# Shaping a minibinder against the putative HNH nuclease YajD

A phenylalanine, set in a loop between an arginine and a glutamate, offers a hydrophobic foothold on a highly charged face of the putative HNH nuclease YajD. This protein is the target of a 65-residue minibinder. Nothing here has been tested at the bench: all structures and effects on binding are computed predictions.

Target sequence: MTDTEAKKFYDSKAWQTKRIEILKRDRFECQDCRARIQKAVAEGKWLPEKEKKIARANQVHHIQELKEHPELALDNDNLISLCVRCHNIRHGRVPHKFKRKKKLASRERW

Starting binder sequence: DEEEEEEDDEELTEEERKIIVEDIKENYEDYAQWIENNPYFSSSFRKFILEELEKVEKEIEKKKK

Predicted complex (target, then binder):
């Protein structure tokens, strides 16, 4: 899939409809936050208070990349709701005091 | 002075609130189960959901009578 095709897909009505469907499926709960907390509880591990929060999800992320796996573009099992922080972590974009994150240009957020 | 929202990302817009409120009304029992099965998070968003669930519960009880 080309960059132009990916941009057209993210602007499509099909994607906008699916994105809302996935957010509703996940109850607007960041799934990486939820998994982190559930794992810590199962292991009896203590978490700092600020890590015990499940943030509101406003991004829908393709687990297998859209360009590499366009056949999974609307597959429910390939889509996951994430907050901005966890979405950036999966993309390797971690905020740092020397490097301010740039606003995402994509329409992956709500 | 990092403006990292370690609590929530952003406040809900009016349109986002409407969509979520409608989904809660349409899927009341699913949201009620979800709240019961997920005791591990605290956020302003969870509080918002609980408040809307309470409103829907009261409306359902009034209509039953």

The binder has an acidic opening loop followed by three helices. Initially, its Ile20 and Phe45 rest against target Phe28, while its Trp34 lies against target Arg27 and Glu29. Each variant is made from, and compared with, the working design, meaning the best sequence so far.

## 1. E2Q

Binder Glu2, in the opening loop, has no lasting contact with the target. Does E2Q improve binding, or is it a liability?

Result: Neither; it is predicted to be neutral and is not kept. Gln2 also finds no partner, although the binder shifts and its Ser42 gains a backbone hydrogen bond with target Ile54.

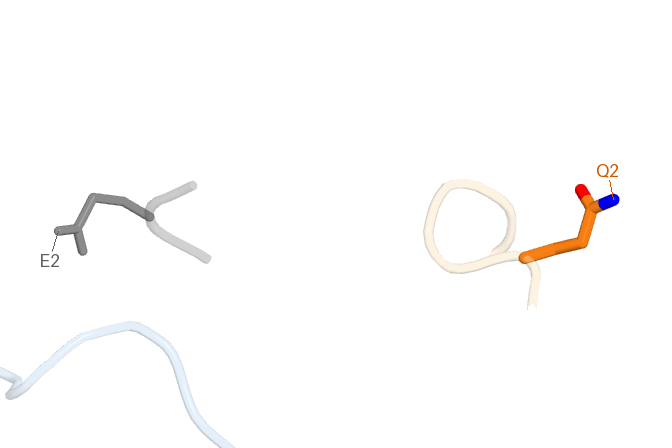
E2Q is shown with the old binder overlaid on the new pose, the old side chain gray and the new one orange; target residues, blue in close-ups, are too distant to appear. In every panel, a dashed line is a polar contact in that particular model; the text follows the consensus of the predictions, so the two can differ.

## 2. E6N/E16S

Binder Glu6, in the opening loop, grazes target Lys53, and binder Glu16, in helix 1, grazes target Arg56. Should E6N/E16S go into the affinity-maturation round?

Result: It is optional; predicted binding seems unaffected, and the pair is left out. The pose shifts, and neither new residue engages the target. Such marginal contacts probably contribute little at this stage.

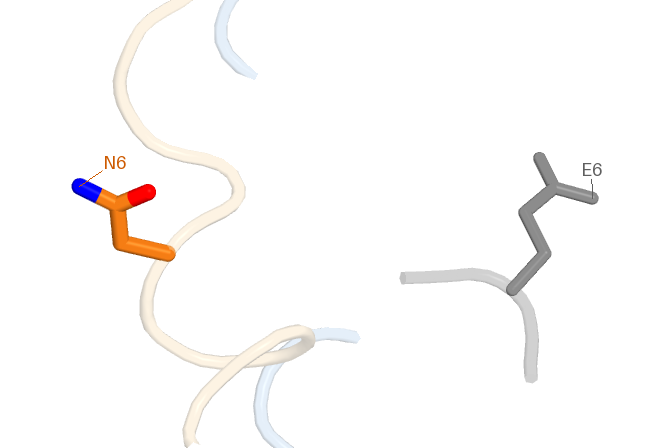
E6N is shown with the old binder overlaid on the new pose and no target residue nearby.

## 3. E2L

Binder Glu2 has no regular partner on the target. How does E2L change binding?

Result: It leaves modelled binding as is and is not adopted. Leu2 meets target Lys97 in a shifted pose, but a contact from a presumably mobile tail may be worth little.

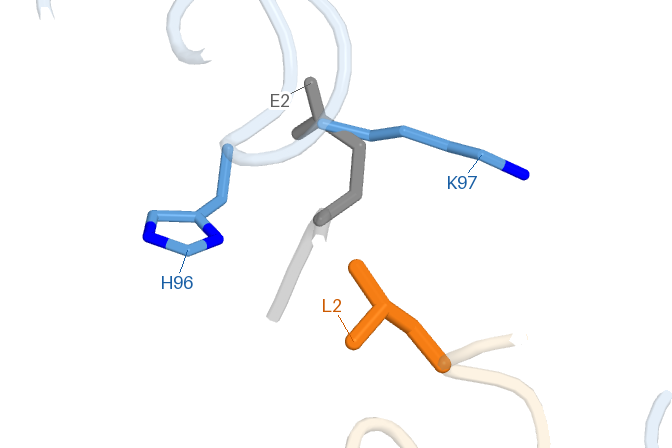
E2L appears beside target His96 and Lys97, with the old binder overlaid on the new pose.

## 4. Y40I/S42D

In the loop after helix 2, binder Tyr40 rests on target Ile37 and Val41, while binder Ser42 brushes target Lys53. Is Y40I/S42D tolerated without loss of affinity?

Result: Yes, with predicted affinity about unchanged; the working design stays. Ile40 retains target Val41, and Asp42 bonds backbone to backbone with target Ile54. As the pose moves, binder Phe41 trades target Glu29 for Arg34 and Ile37, perhaps compensating for the lost tyrosine ring.

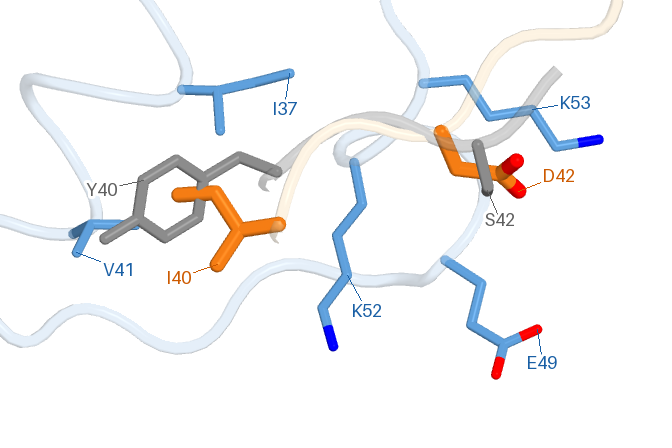
Y40I/S42D appears with target Ile37, Val41, Glu49, Lys52 and Lys53.

## 5. Y40W

Binder Tyr40 covers Ile37 and Val41, a hydrophobic patch on a target helix. Does Y40W help binding or hinder it?

Result: Neither, by prediction, so tyrosine remains. The binder shifts, with Trp40 holding target Ile37 but not Val41. The patch seems to accept several hydrophobic shapes without rewarding extra size.

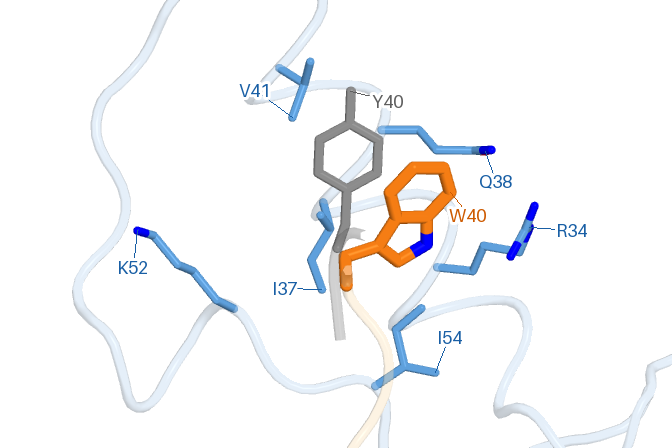
Y40W is shown among target residues including Ile37, Val41 and Ile54.

## 6. D23N

Binder Asp23, in helix 1, lies against target Lys24. Should D23N be taken forward for affinity maturation?

Result: No; it is predicted to undermine binding and is dropped. Asparagine removes a negative charge beside a lysine, but the variant cannot be placed reliably on the target, so the cause remains unresolved.

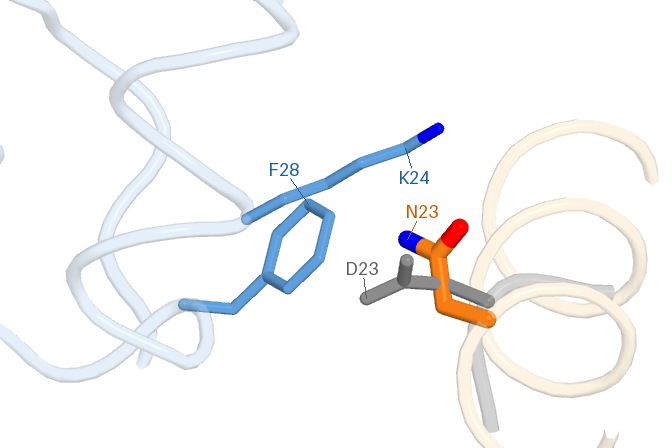
D23N is overlaid on the earlier design's pose, beside target Lys24 and Phe28.

## 7. L12M

Binder Leu12, just before helix 1, leans on target Arg56. Briefly, what does L12M do to binding?

Result: It boosts predicted binding and enters the working design. Met12 touches the same arginine in a shifted pose. Its flexible, unbranched side chain may fit better along the arginine's hydrocarbon stem, though the contacts alone do not explain the gain.

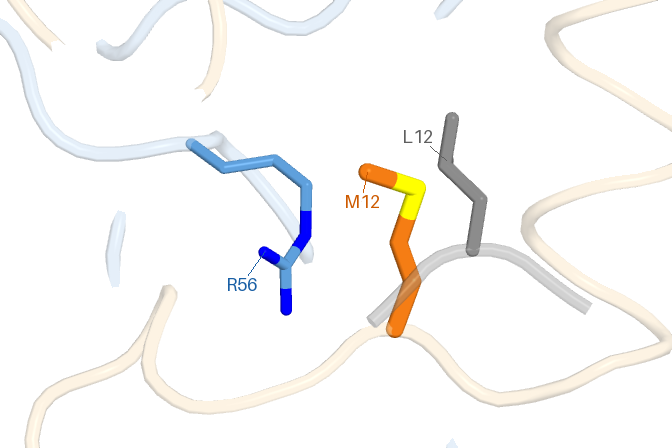
L12M is shown against target Arg56.

## 8. E3P/E6A

In the opening loop, binder Glu3 skims target Arg100, and binder Glu6 now has no stable partner. Can the binder take E3P/E6A without losing affinity?

Result: Yes; computed affinity holds about level, and the pair is not retained. Neither new residue engages the target, and binder Tyr40 slips off target Val41 as the pose changes. These tail charges appear dispensable.

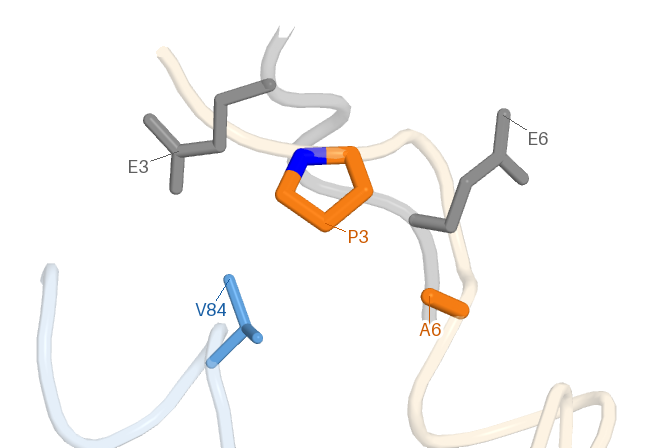
E3P/E6A appears with target Val84, the old binder overlaid on the new pose.

## 9. E2A/D9V

Binder Glu2 is unengaged, while Asp9, further along the same loop, only brushes target Ala55 and Arg56. Is E2A/D9V an improvement or a liability?

Result: Neither; the modelled effect is neutral, and the working design stands. The pose shifts, with neither Ala2 nor Val9 settling on the target. In this design there is probably little contact to lose.

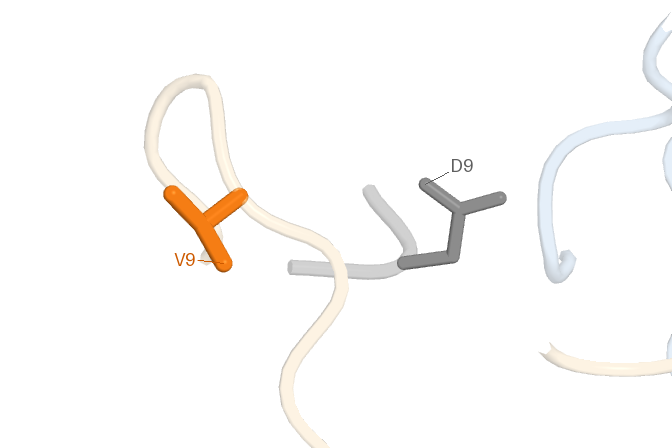
D9V is shown with the old binder overlaid on the new pose and no target residue in range.

## 10. E11P/F41L

Binder Glu11 lightly touches target Arg56, and binder Phe41, in another loop, nestles against target Arg34, Ile37 and Ile54. Should E11P/F41L go into the affinity-maturation round?

Result: Yes; it is predicted to boost binding, and both substitutions are kept. In a shifted pose, the Pro11 backbone hydrogen-bonds to target Arg56, and binder Asp9 bonds to that arginine's backbone. Leu41 only grazes target Glu29 and Ile54, while binder Asn38 gains a hydrogen bond to that glutamate. Proline may stiffen the opening loop in a useful shape, but neither substitution can be credited alone.

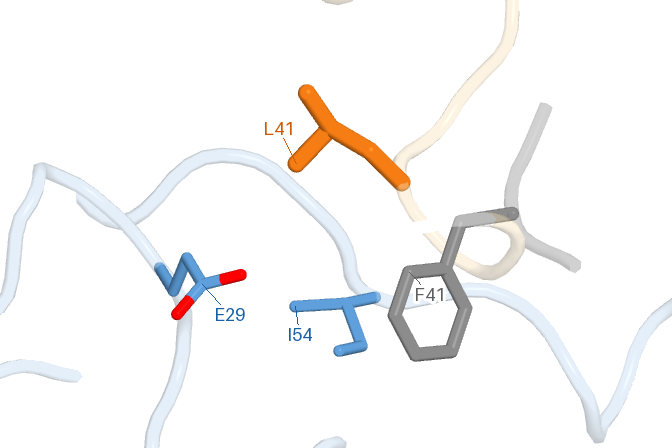
F41L appears near target Glu29 and Ile54, with the old binder overlaid on the new pose.

## 11. D1S/N38A

Binder Asp1 has no lasting target contact, and binder Asn38, just after helix 2, hydrogen-bonds to target Glu29. How does D1S/N38A change binding?

Result: It strengthens modelled binding, and both substitutions join the working design. Neither new residue holds the target, so contacts do not explain the gain. The lost hydrogen bond may not have repaid the cost of stripping water from its partners, though the terminal substitution could also matter.

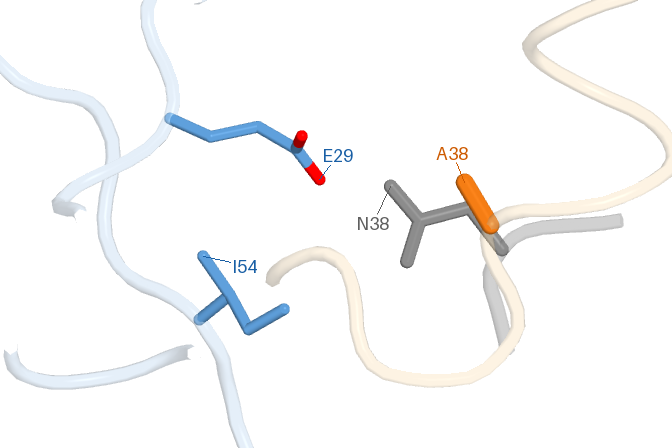
N38A is shown near target Glu29 and Ile54.

## 12. E16Y/A38Y

Binder Glu16, in helix 1, now forms a salt bridge with target Arg56, while binder Ala38 has no regular partner. Is E16Y/A38Y tolerated without loss of affinity?

Result: No; predicted affinity falls, and the pair is discarded. Tyr16 lies against target Phe28, Arg56 and Asn58 and bonds to the target's Ala57 backbone. Tyr38 hydrogen-bonds to target Glu29 and touches target Ile54. However, target Arg56 loses the salt bridge, its packing with binder Asp9 and its bond to binder Pro11. Those losses may outweigh the new aromatic contacts.

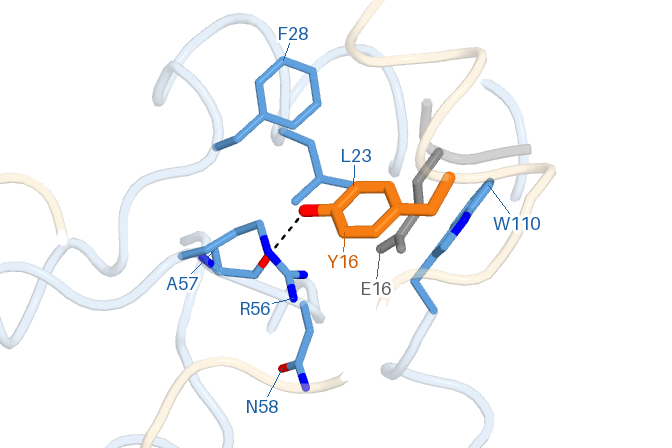
E16Y appears among target residues including Phe28, Arg56, Ala57 and Asn58.

## 13. N27R/P39E

Binder Asn27 and Pro39 occupy loops on either side of helix 2, neither in sustained contact with the target. Does N27R/P39E improve binding, or is it a liability?

Result: It improves predicted binding and is carried forward. Binder Arg27 hydrogen-bonds to the backbone of target Lys24, despite approaching the like charge of target Arg27. Glu39 stays unengaged. Arginine's long reach is a plausible cause, but the two substitutions are not tested separately.

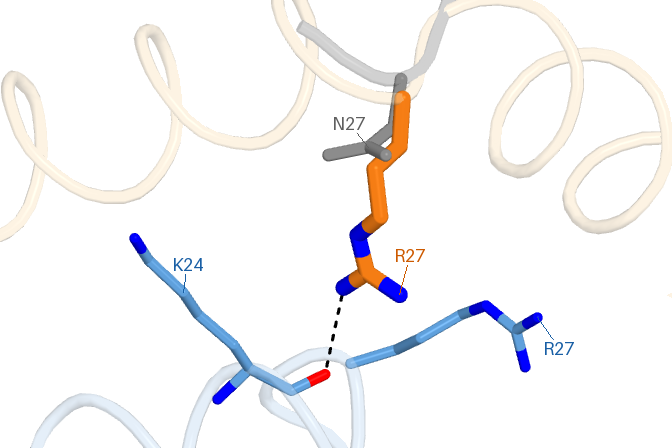
N27R is shown beside target Lys24 and Arg27.

## 14. D9Y/M12F

Binder Asp9 now sits against target Ala55 and Arg56, bonding to the latter's backbone, and binder Met12 rests on the same arginine. Does D9Y/M12F belong in the affinity-maturation round?

Result: No; it is predicted to undermine binding severely and is rejected. Tyr9 loses hold of the target, while Phe12 still touches target Arg56. Unlike the earlier valine at position 9, two bulky rings enter a loop that is already closely engaged, and they may spoil its fit. Either could be responsible.

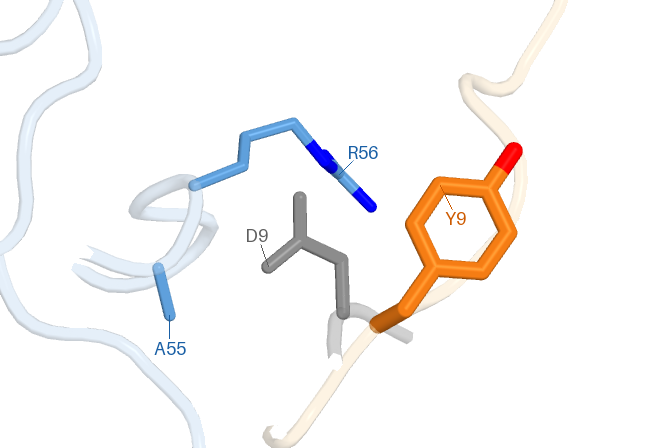
D9Y appears with target Ala55 and Arg56.

## 15. D23A

Binder Asp23 still rests against target Lys24. In short, how does D23A affect binding?

Result: It leaves computed binding about the same and is not kept. Ala23 touches target Lys24 and Phe28, while binder Glu22 and Glu26 form salt bridges to that lysine, possibly compensating. Charge at position 23 thus seems unnecessary here, so its loss alone may not explain D23N.

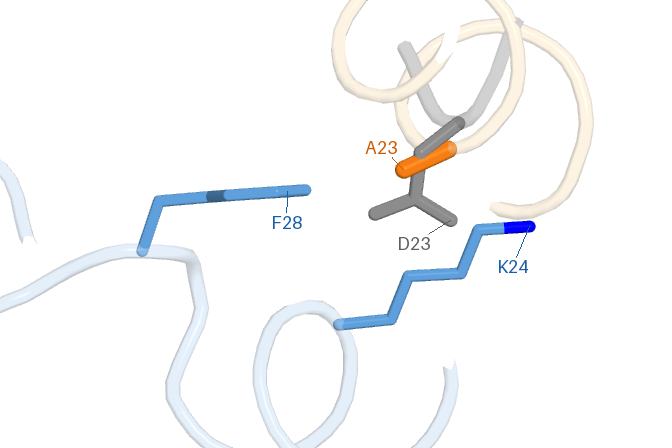
D23A is shown with target Lys24 and Phe28.

## 16. E15K

Binder Glu15, early in helix 1, lies against target Trp110. Does affinity survive the charge reversal E15K?

Result: Yes; predicted affinity is essentially unchanged, and glutamate stays. Lys15 makes no lasting target contact, suggesting that this touch on the target's terminal tryptophan contributes little.

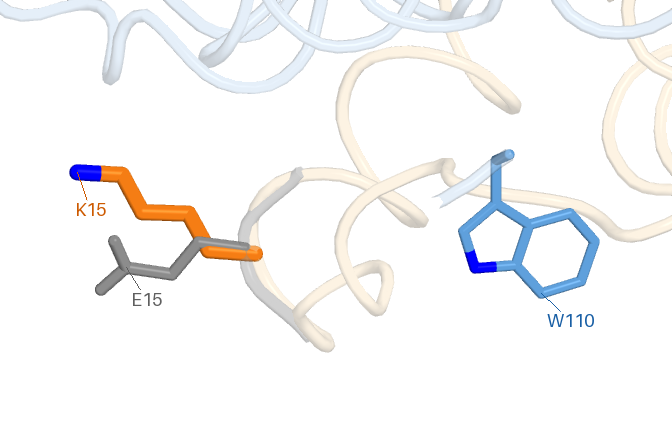
E15K appears near target Trp110.

## 17. I19L/N37R

Binder Ile19, in helix 1, contacts target Ile20, Phe28 and Trp110, while binder Asn37, in helix 2, is unengaged. Is I19L/N37R an asset or a liability?

Result: Neither; it is modelled as neutral and set aside. Leu19 keeps only target Ile20, and binder Arg37 finds no partner. The aromatic contacts of position 19 may be expendable.

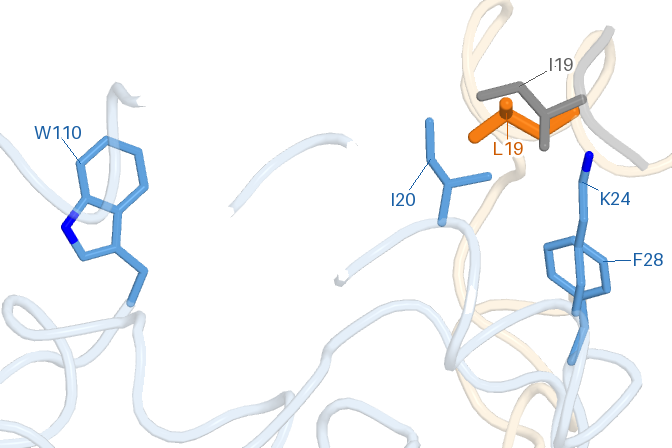
I19L is shown with target Ile20, Lys24, Phe28 and Trp110.

## 18. Q33E

Binder Gln33, in helix 2, makes no persistent target contact. Should Q33E go into the affinity-maturation round?

Result: It is optional; predicted binding seems unaffected, and glutamine remains. Glu33 is likewise unengaged, so its charge probably lies too far from the target's basic residues to matter.

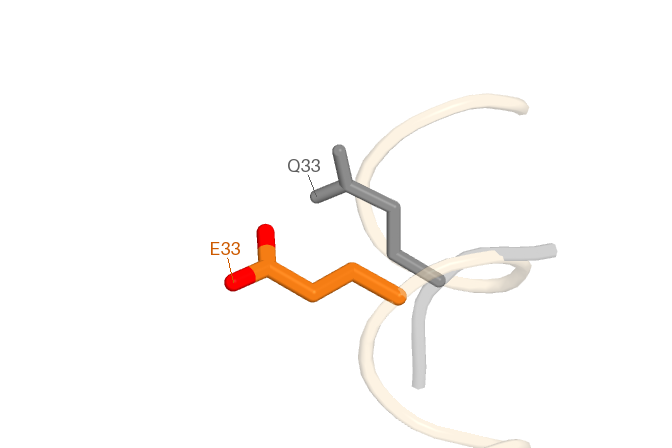
Q33E is shown with no target residue close enough to draw.

## 19. I19L

Binder Ile19 touches target Ile20, Phe28 and Trp110. How does I19L alone change binding?

Result: It leaves expected binding as is and is not adopted. Leu19 again retains only target Ile20. Binder Tyr31 gains contact with target Arg27, while binder Asp9 loses target Ala55 and its bond to the target's Arg56 backbone. That bond alone is therefore unlikely to explain the outcome of D9Y/M12F.

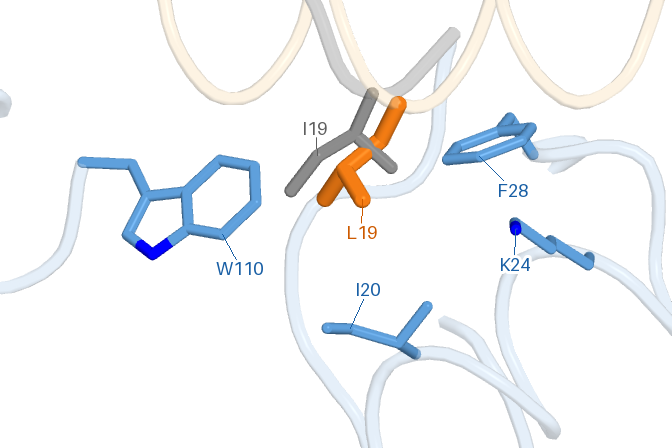
The single substitution I19L appears with target Ile20, Lys24, Phe28 and Trp110.

## What the target asks of a binder

The best design is variant 13, which carries D1S/E11P/L12M/N27R/N38A/P39E/F41L. It is predicted to bind far better than the starting sequence, with a confidently modelled interface.

Final binder sequence: SEEEEEEDDEPMTEEERKIIVEDIKERYEDYAQWIENAEYLSSSFRKFILEELEKVEKEIEKKKK

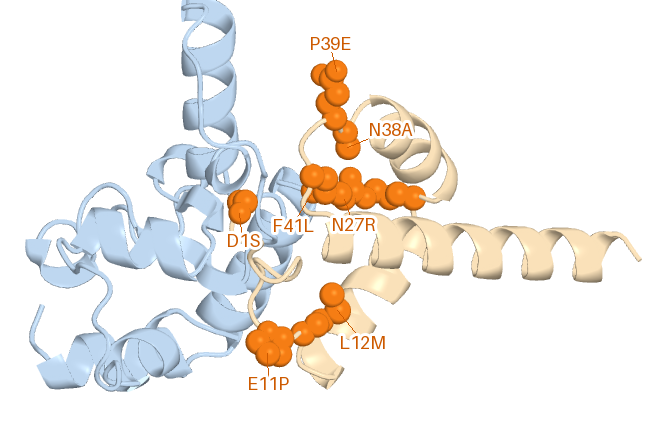
The final complex shows the target in pale blue and the binder in pale orange, with side chains that differ from the start as orange spheres.

The predictions favor a binder that surrounds target Arg56. Binder Asp9 and Glu10 supply hydrogen bonds involving backbone atoms, Met12 provides flexible packing, and Glu16 adds a salt bridge. Binder Glu10 also pairs with target Arg109. Of the retained substitutions, only L12M shows its predicted benefit in isolation.

Target Phe28 is met by hydrophobic side chains from binder Ile19, Ile20 and Phe45, with leucine also acceptable at position 19. Nearby, binder Trp34 covers target Arg27 and Glu29, binder Asp30 pairs with that arginine, and binder Arg27 reaches the backbone of target Lys24. Binder Tyr40 and Ser42 bond backbone to backbone with target Ile54, and position 40 accepts varied hydrophobic side chains. The favored loops also carry proline at 11, alanine at 38 and leucine at 41, each introduced as part of a pair.

The predictions argue against asparagine at binder position 23 and against the bulky aromatic pairs tried at 9/12 and 16/38, while changes at positions 2, 3, 6 and 33 offer little. Above all, they favor preserving the fit around target Arg56 over simply adding contacts.